Nanobody variants against the kinase HipA

The target was a 106-residue chain from the bacterial serine/threonine-protein kinase HipA, possibly a single domain of the full protein. The binder was a nanobody (VHH) facing a site made of strands, loops and part of a helix. All structures here were modelled, and every statement about binding is a prediction drawn from them, not a measurement.

Target sequence: MRIAQILYKGERAGVLTQLDNGRFHFIYNEDWLNDDSKPSISLTLPKNQKEFDSETLFPFFYHLLPEGVNKRMICKTYKIDEDDAFGILLKASKIDTIGAVTIERV

Starting nanobody: EVQLVESGGGLVQAGGSLRLSCAASGFFIIVYRMGWYRQAPGKQRVVVASIDAQDGTEYPDSVKGRFTISRDNAKNTVYLQMNSLKPEDTAVYYCAKIKGKDYDDPHWGQGTQVTVSS

Modelled complex:
Amino acid sequence: MRIAQILYKGERAGVLTQLDNGRFHFIYNEDWLNDDSKPSISLTLPKNQKEFDSETLFPFFYHLLPEGVNKRMICKTYKIDEDDAFGILLKASKIDTIGAVTIERV
Amino acid sequence: EVQLVESGGGLVQAGGSLRLSCAASGFFIIVYRMGWYRQAPGKQRVVVASIDAQDGTEYPDSVKGRFTISRDNAKNTVYLQMNSLKPEDTAVYYCAKIKGKDYDDPHWGQGTQVTVSS
Repeated sequence: MRIAQILYKGERAGVLTQLDNGRFHFIYNEDWLNDDSKPSISLTLPKNQKEFDSETLFPFFYHLLPEGVNKRMICKTYKIDEDDAFGILLKASKIDTIGAVTIERV
Repeated sequence: EVQLVESGGGLVQAGGSLRLSCAASGFFIIVYRMGWYRQAPGKQRVVVASIDAQDGTEYPDSVKGRFTISRDNAKNTVYLQMNSLKPEDTAVYYCAKIKGKDYDDPHWGQGTQVTVSS
């Protein structure tokens, strides 16, 4: 099981988990969920729902992944399988900030 | 199933120290405000430390400077370091998962006894 904290503009907003069965789970931090001044991190992860489950990496996070040469470079440098979307996401967050979201390894 | 298991309680002389641990299962402590409460015989259960998702901590004046809450998110474990213990700190100490800043709807562990002798 692999766990990452998801930050929005430097604040911890939620937790993304890859479960042992390969499924993904996202949960909003309780205080973030209950604060009407804090946005949803994505239209596909709306704050009217605390938790989300998916067979595959959620589209919002999938679209944060590097592509092409950058993806191959990260995978080669850090010895990550190109099919390991979660592992790539964790490493990519250290190279570049994508919009308002950053990702911290737990 | 949400479970909180406290440990590290015991008997200690006044002026001594103890470190309490709270092992959490069934949820991620990093998602919630976590806290320590205590209950002396015949008294209400009261908060003595809390930590939020941003690592912000709060303490009542009665323990401020003597107690420190911390957590290890990788171990899913919350700690309470208690220094300069006084006989009035004698209580059952409870780990809690707390809803929000108003300390609503806590979910409790079983508690661990702390006894401070003079």

Residues are numbered sequentially along each chain, without an antibody numbering scheme. On the target, the site comprised Ile3, Gln5, Glu11, Arg12, Val15, Thr17, Ile27 and Tyr28 in strands, Glu30 and Asp31 in a helix, and Asn29, Lys50 and Val106 in loops. Each mutant was made from and compared with the best design so far, called the template, which at first was the starting nanobody.

The first mutant changed Asp52 to Tyr in CDR2, and the model said this weakened the interface. Asp52 had sat close to target Asp31, so removing its negative charge might have relieved a repulsion. With tyrosine, however, the nanobody could not be placed reliably. The ring may have been too bulky, although there were no dependable contacts to confirm this. Asp52 stayed.

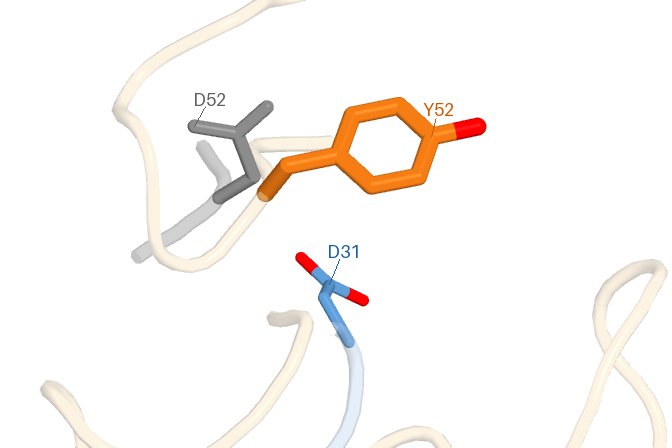
Binder Asp52 to Tyr beside target Asp31, with the old side chain in gray, the new one in orange and the target in blue. Only one of the repeated predictions is pictured each time, with dashes for its possible hydrogen bonds; the text follows the consensus of the predictions, so the two can differ.

With Ala53 to Ser, also in CDR2, the nanobody was predicted to bind about as well as the template. Serine kept alanine's backbone hydrogen bond to target Arg12 and its contact with target Asn29, and added a hydrogen bond to target Asp31. Meanwhile, binder Arg33 lost its salt bridge to that same aspartate. The gain and the loss may have cancelled, and the swap was not kept.

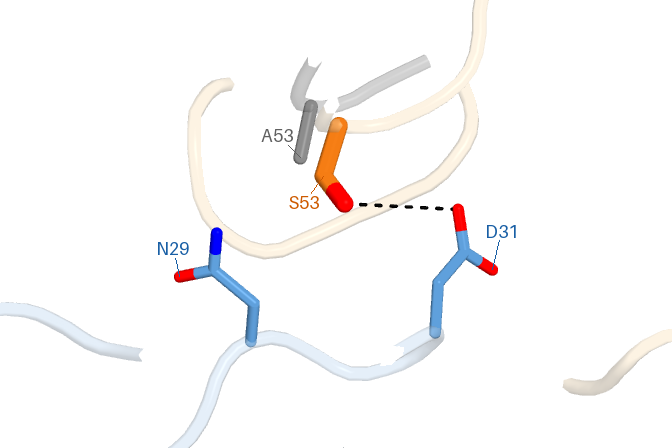
Binder Ala53 to Ser, with target Asn29 and Asp31.

Changing Gln54 to Val in CDR2 made the modelled interaction far weaker than the template's. The glutamine had lain against target Glu11 and Arg12 and formed a hydrogen bond to the Arg12 backbone. Valine is short and branched, with no polar group to make such a bond, which may explain why the mutant had no convincing binding position. The template was unchanged.

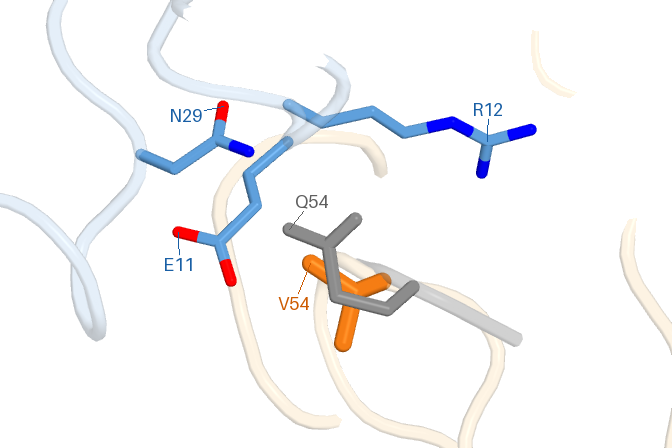
Binder Gln54 to Val, with target Glu11, Arg12 and Asn29.

Per the model, Phe28 to Asn in CDR1 probably lowered affinity. The phenyl ring had rested on target Met1 and Ile3, and with asparagine the arrangement of the complex became uncertain. A small polar amide was presumably a poor partner for those hydrophobic side chains. The swap was dropped.

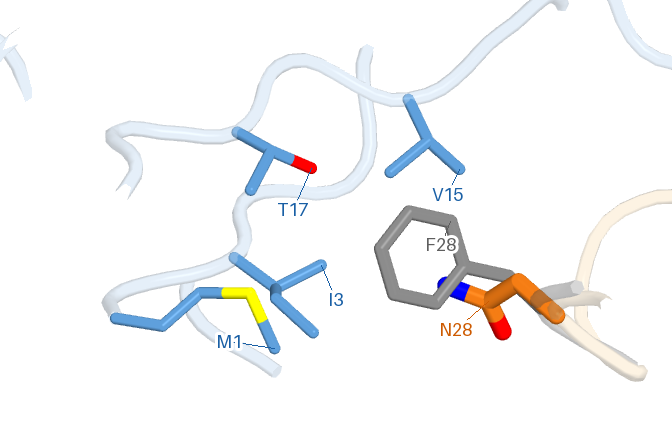
Binder Phe28 to Asn, with target Met1, Ile3, Val15 and Thr17.

The mutant carrying Ala53 to Gln was classed by the prediction as affinity-enhancing. Alanine had touched target Asn29, whereas the longer glutamine lay against both Asn29 and Asp31. The backbone hydrogen bond to target Arg12 was absent from this model, as was the close approach of binder Asp52 to target Asp31. Covering more of this polar patch with an uncharged side chain was a plausible source of the gain. Gln53 entered the template.

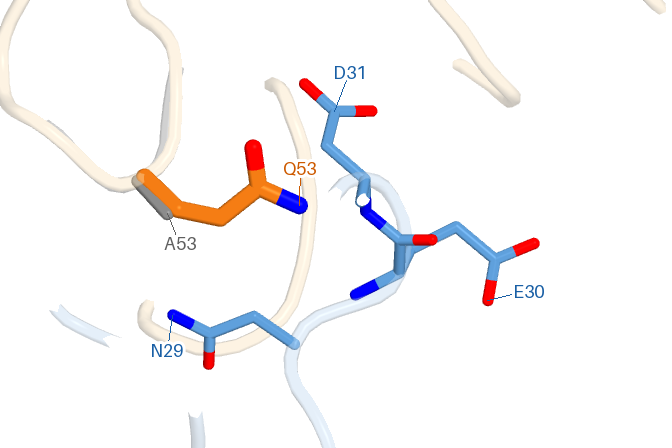
Binder Ala53 to Gln, with target Asn29, Glu30 and Asp31.

Swapping Asp55 to Leu in CDR2 weakened the interface, according to the model. The aspartate had formed a salt bridge with target Arg12, while leucine found no lasting partner. Binder Val31 picked up a contact with target Tyr28, and framework Arg71 was no longer near the like-charged target Arg12, but these changes apparently did not make up for the bridge. Asp55 was retained.

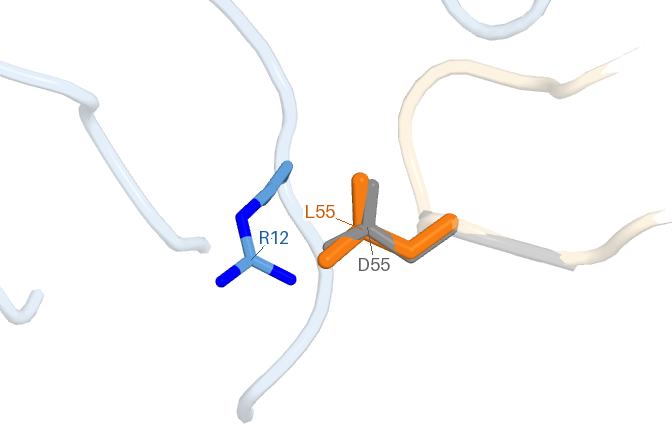
Binder Asp55 to Leu, with target Arg12.

Next to the template, the Phe28 to Tyr mutant was expected to bind about equally well. The CDR1 ring, now bearing a hydroxyl, left target Met1 and Ile3 and settled against target Ile27. This looked like an even trade between hydrophobic surfaces, and the swap was not carried forward.

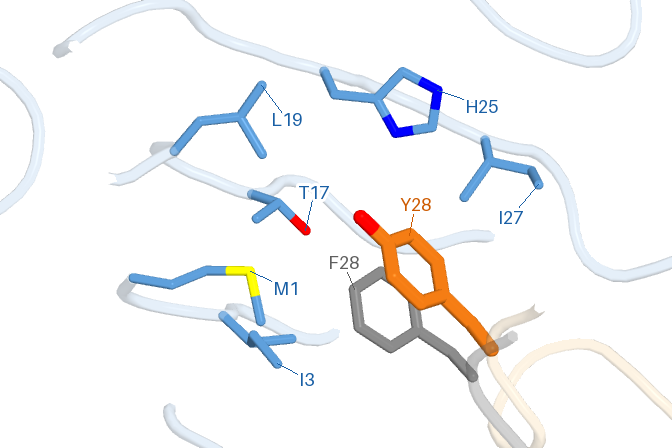
Binder Phe28 to Tyr, with target residues including Met1, Ile3 and Ile27.

With Val31 to Gly in CDR1, the computed interaction lost a great deal of strength. Valine had nestled against target Val15, Ile27 and Asn29 while its backbone formed a hydrogen bond with the backbone of target Glu30. The glycine mutant gave no trustworthy complex. Deleting the side chain probably removed the packing and may also have loosened the loop that presented the hydrogen bond. Val31 stayed.

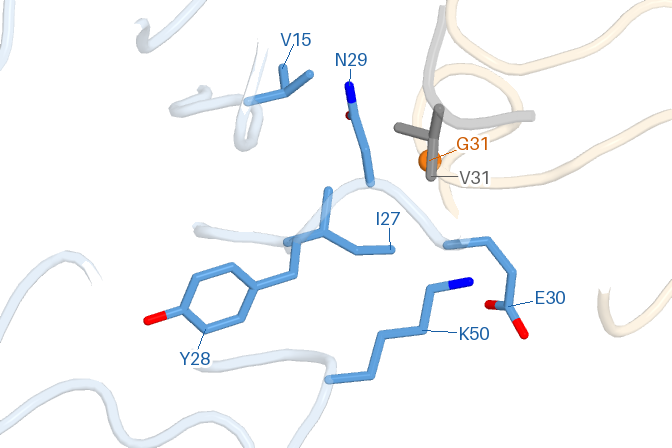
Binder Val31 to Gly, with target residues including Val15, Ile27, Asn29 and Glu30.

Per the model, Gln53 to Thr probably did little to affinity. Threonine kept the contacts with target Asn29 and Asp31 and added a hydrogen bond to the latter, while binder Asp52 again came near that aspartate. Since serine had made a similar bond without improving on alanine, packing against both target residues seemed the more useful feature. The template kept Gln53.

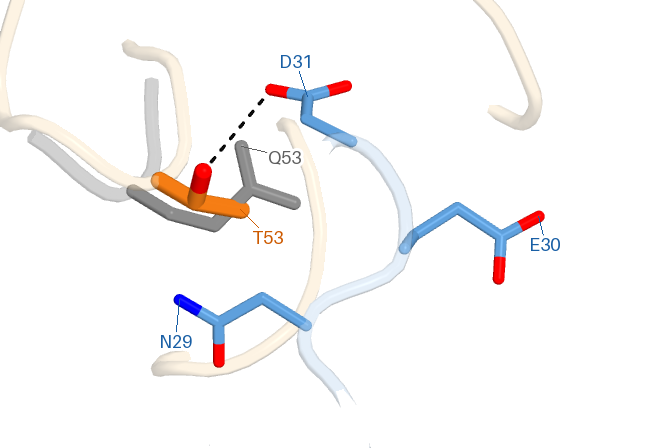
Binder Gln53 to Thr, with target Asn29, Glu30 and Asp31.

Phe28 to Leu was classified as a predicted gain in affinity. Leucine stayed on target Ile3 but gave up target Met1, and binder Val31 lost touch with target Asn29, so the contacts did not explain the improvement. Taken with the asparagine and tyrosine mutants, the result suggested that this position suited a hydrophobic side chain but did not need a ring. Leu28 joined Gln53 in the template.

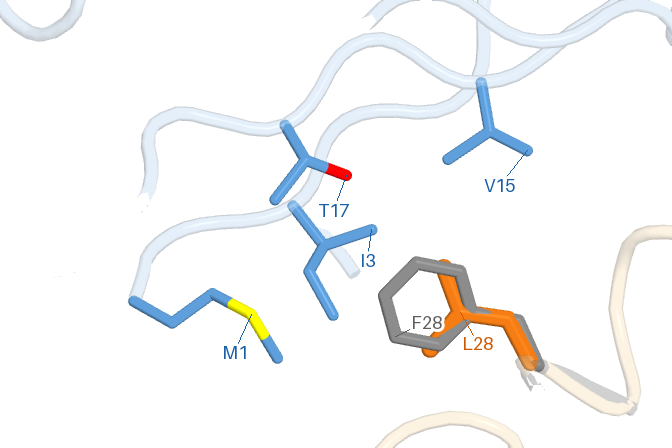
Binder Phe28 to Leu, with target Met1, Ile3, Val15 and Thr17.

The model said Ile30 to Ser in CDR1 greatly weakened the interface. Isoleucine had covered target Val15, and with serine no binding position could be assigned with confidence. A small hydroxyl-bearing side chain would be expected to leave that nonpolar surface poorly covered. The swap was set aside.

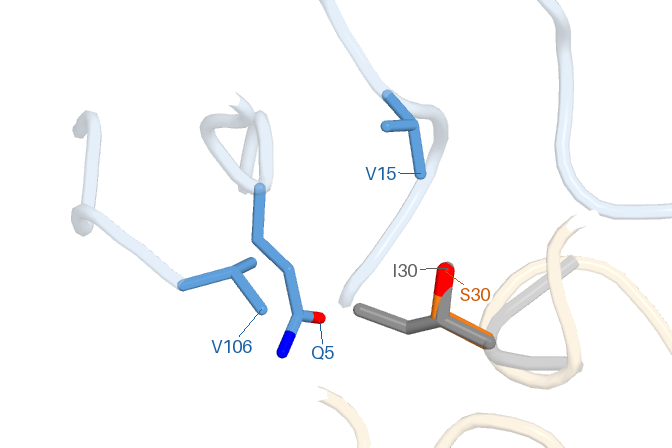
Binder Ile30 to Ser, with the mutant laid onto the earlier design's pose beside target Gln5, Val15 and Val106.

Compared with the template, the Asp55 to Tyr mutant was predicted to bind about the same. Tyrosine gave up the salt bridge but lay against target Arg12, as aromatic rings often do with arginine. Binder Ile30 and framework Ala74 both gained contact with target Val106, and binder Arg71 no longer sat close to target Arg12. Together these changes may have offset the lost charge pair. Asp55 remained in the template.

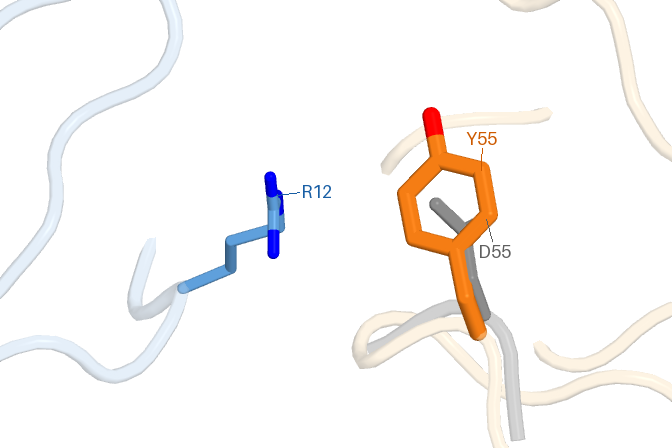
Binder Asp55 to Tyr, with target Arg12.

The next mutant combined Ile30 to Met, Val31 to Ala and Gln53 to Leu, and its modelled interaction fell far below the template's. The original CDR1 pair had covered target Val15 and Ile27, and Gln53 had met target Asn29 and Asp31. The mutant could not be positioned reliably. Shortening Val31 was a reasonable suspect given the glycine result, but none of these swaps was tested alone, so the loss could not be assigned. None was kept.

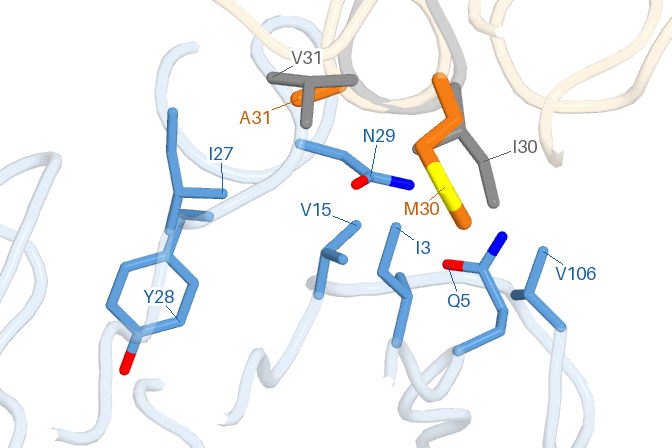
Binder Val31 to Ala and Ile30 to Met, with target residues including Val15, Ile27, Asn29 and Val106.

Per the model, Ile30 to Leu probably boosted affinity. Leucine preserved the contact with target Val15 and also reached target Val106. It has the same size as isoleucine but branches farther from the backbone, a shape that apparently spanned the two valines better. Leu30 was carried forward with Leu28 and Gln53.

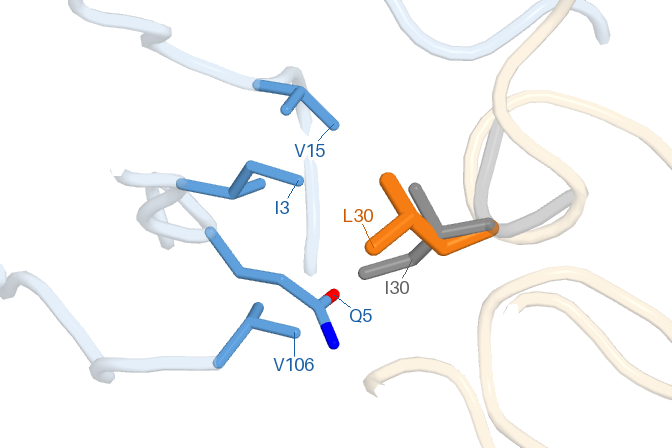
Binder Ile30 to Leu, with target Ile3, Gln5, Val15 and Val106.

A CDR3 mutant with Lys99 to His, Asp104 to Asn and Asp105 to Asn was computed to be affinity-enhancing. Position 99 only grazed target Glu30 before and after, and positions 104 and 105 had no persistent target contact in either form. Nearby, binder Gly100 gained a backbone hydrogen bond to target Glu30, while binder Lys101 lost contact with target Asp31. The loop may have shifted, or its reduced negative charge may have suited the acidic helix. No single swap could be credited, and all three entered the template.

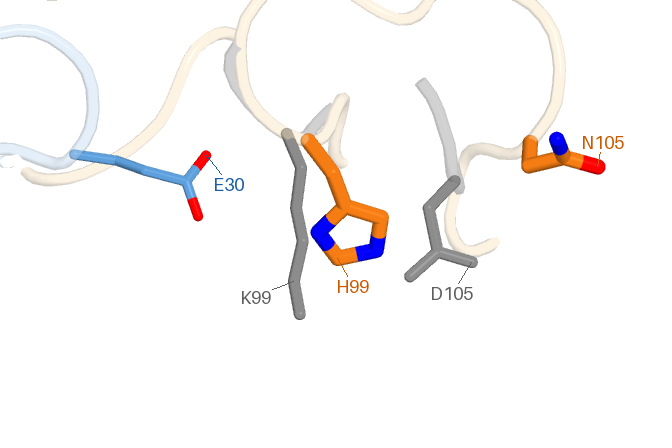
Binder Lys99 to His and Asp105 to Asn, with target Glu30.

According to the model, Gln54 to Trp severely weakened the interface. In the template, glutamine still leaned on target Arg12 and bonded to its backbone, whereas the tryptophan mutant yielded no dependable placement. Both a small and a large hydrophobic replacement had now fared badly, which pointed to a need for glutamine's slender, flexible chain and terminal amide. Gln54 stayed.

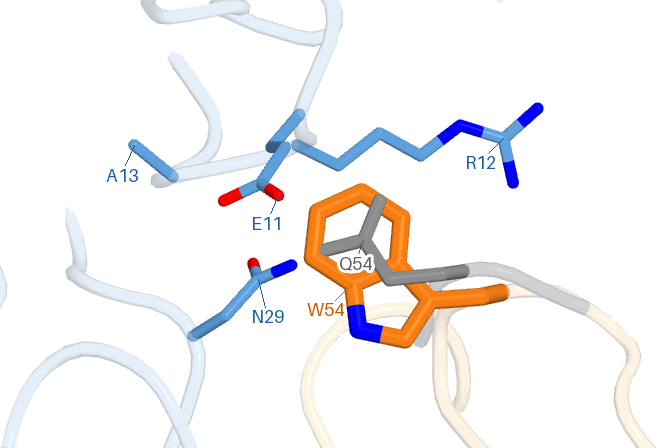
Binder Gln54 to Trp, with target Glu11, Arg12, Ala13 and Asn29.

Next to the template, the Asp55 to Phe mutant was predicted to bind worse. The ring rested on target Arg12 in place of the salt bridge. Elsewhere, binder Leu30 parted from target Val106, binder Tyr32 stopped packing against target Lys50, and binder Gln53 lost a backbone hydrogen bond to target Arg12 that was present in this template. Tyrosine had broken even on an earlier template while gaining other contacts, so a ring alone seemed insufficient to replace the charge. The swap was not kept.

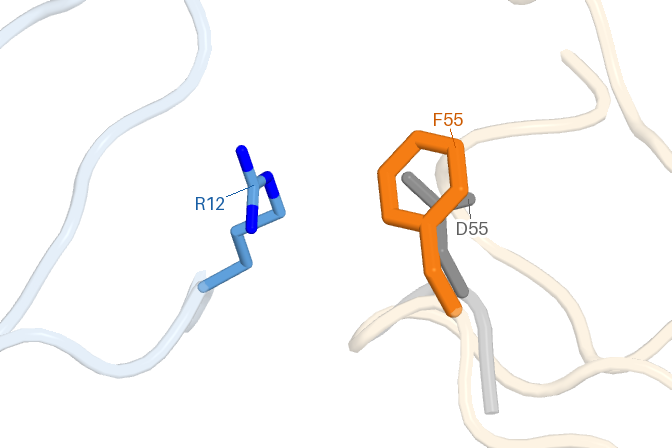
Binder Asp55 to Phe, with target Arg12.

The best design overall carried Phe28 to Leu, Ile30 to Leu, Ala53 to Gln, Lys99 to His, Asp104 to Asn and Asp105 to Asn. It was predicted to bind far better than the starting nanobody, and its interface was modelled with confidence.

Final nanobody: EVQLVESGGGLVQAGGSLRLSCAASGFLILVYRMGWYRQAPGKQRVVVASIDQQDGTEYPDSVKGRFTISRDNAKNTVYLQMNSLKPEDTAVYYCAKIHGKDYNNPHWGQGTQVTVSS

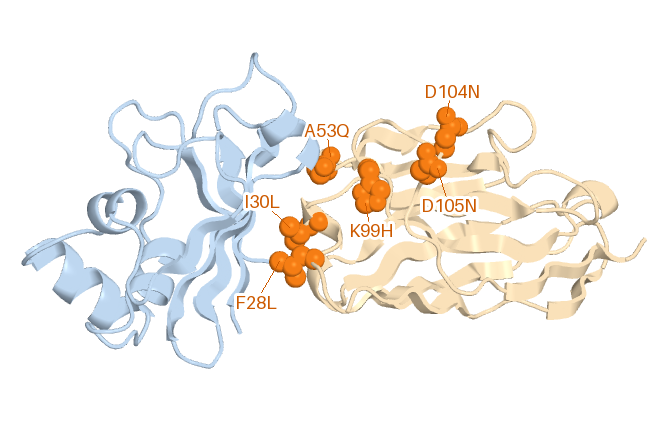
The whole final complex, with the target in pale blue, the binder in pale orange and the side chains that differ from the start as orange spheres.

For this target, the predictions favored a hydrophobic stretch of CDR1 over the strands. Binder Leu30 spanned target Val15 and Val106, with framework Ala74 also touching the latter. Binder Val31 covered target Val15 and Ile27 and paired its backbone with that of target Glu30. Leucine was the best residue tried at binder position 28, although it was not among the final contacts.

Around the target's charged residues, the predictions favored polar partners. Binder Gln54 bonded to the backbone of target Arg12, and binder Asp55 paired with its charge, with tyrosine the only comparable substitute tried at 55. Glutamine or threonine at binder position 53 covered target Asn29 and Asp31. Binder Tyr32 met target Glu30 and Lys50, and binder Arg33 formed a salt bridge with target Asp31, though neither binder residue was varied. The CDR3 swaps were supported only as a set, alongside the bond from binder Gly100 to target Glu30.

The predictions argued most strongly against serine at binder position 30, glycine at 31, valine or tryptophan at 54, and the combination of Met30, Ala31 and Leu53. They also disfavored asparagine at 28, tyrosine at 52, and leucine or phenylalanine at 55. Adding a hydrogen bond or removing a like-charge neighbor was not by itself enough to improve predicted binding.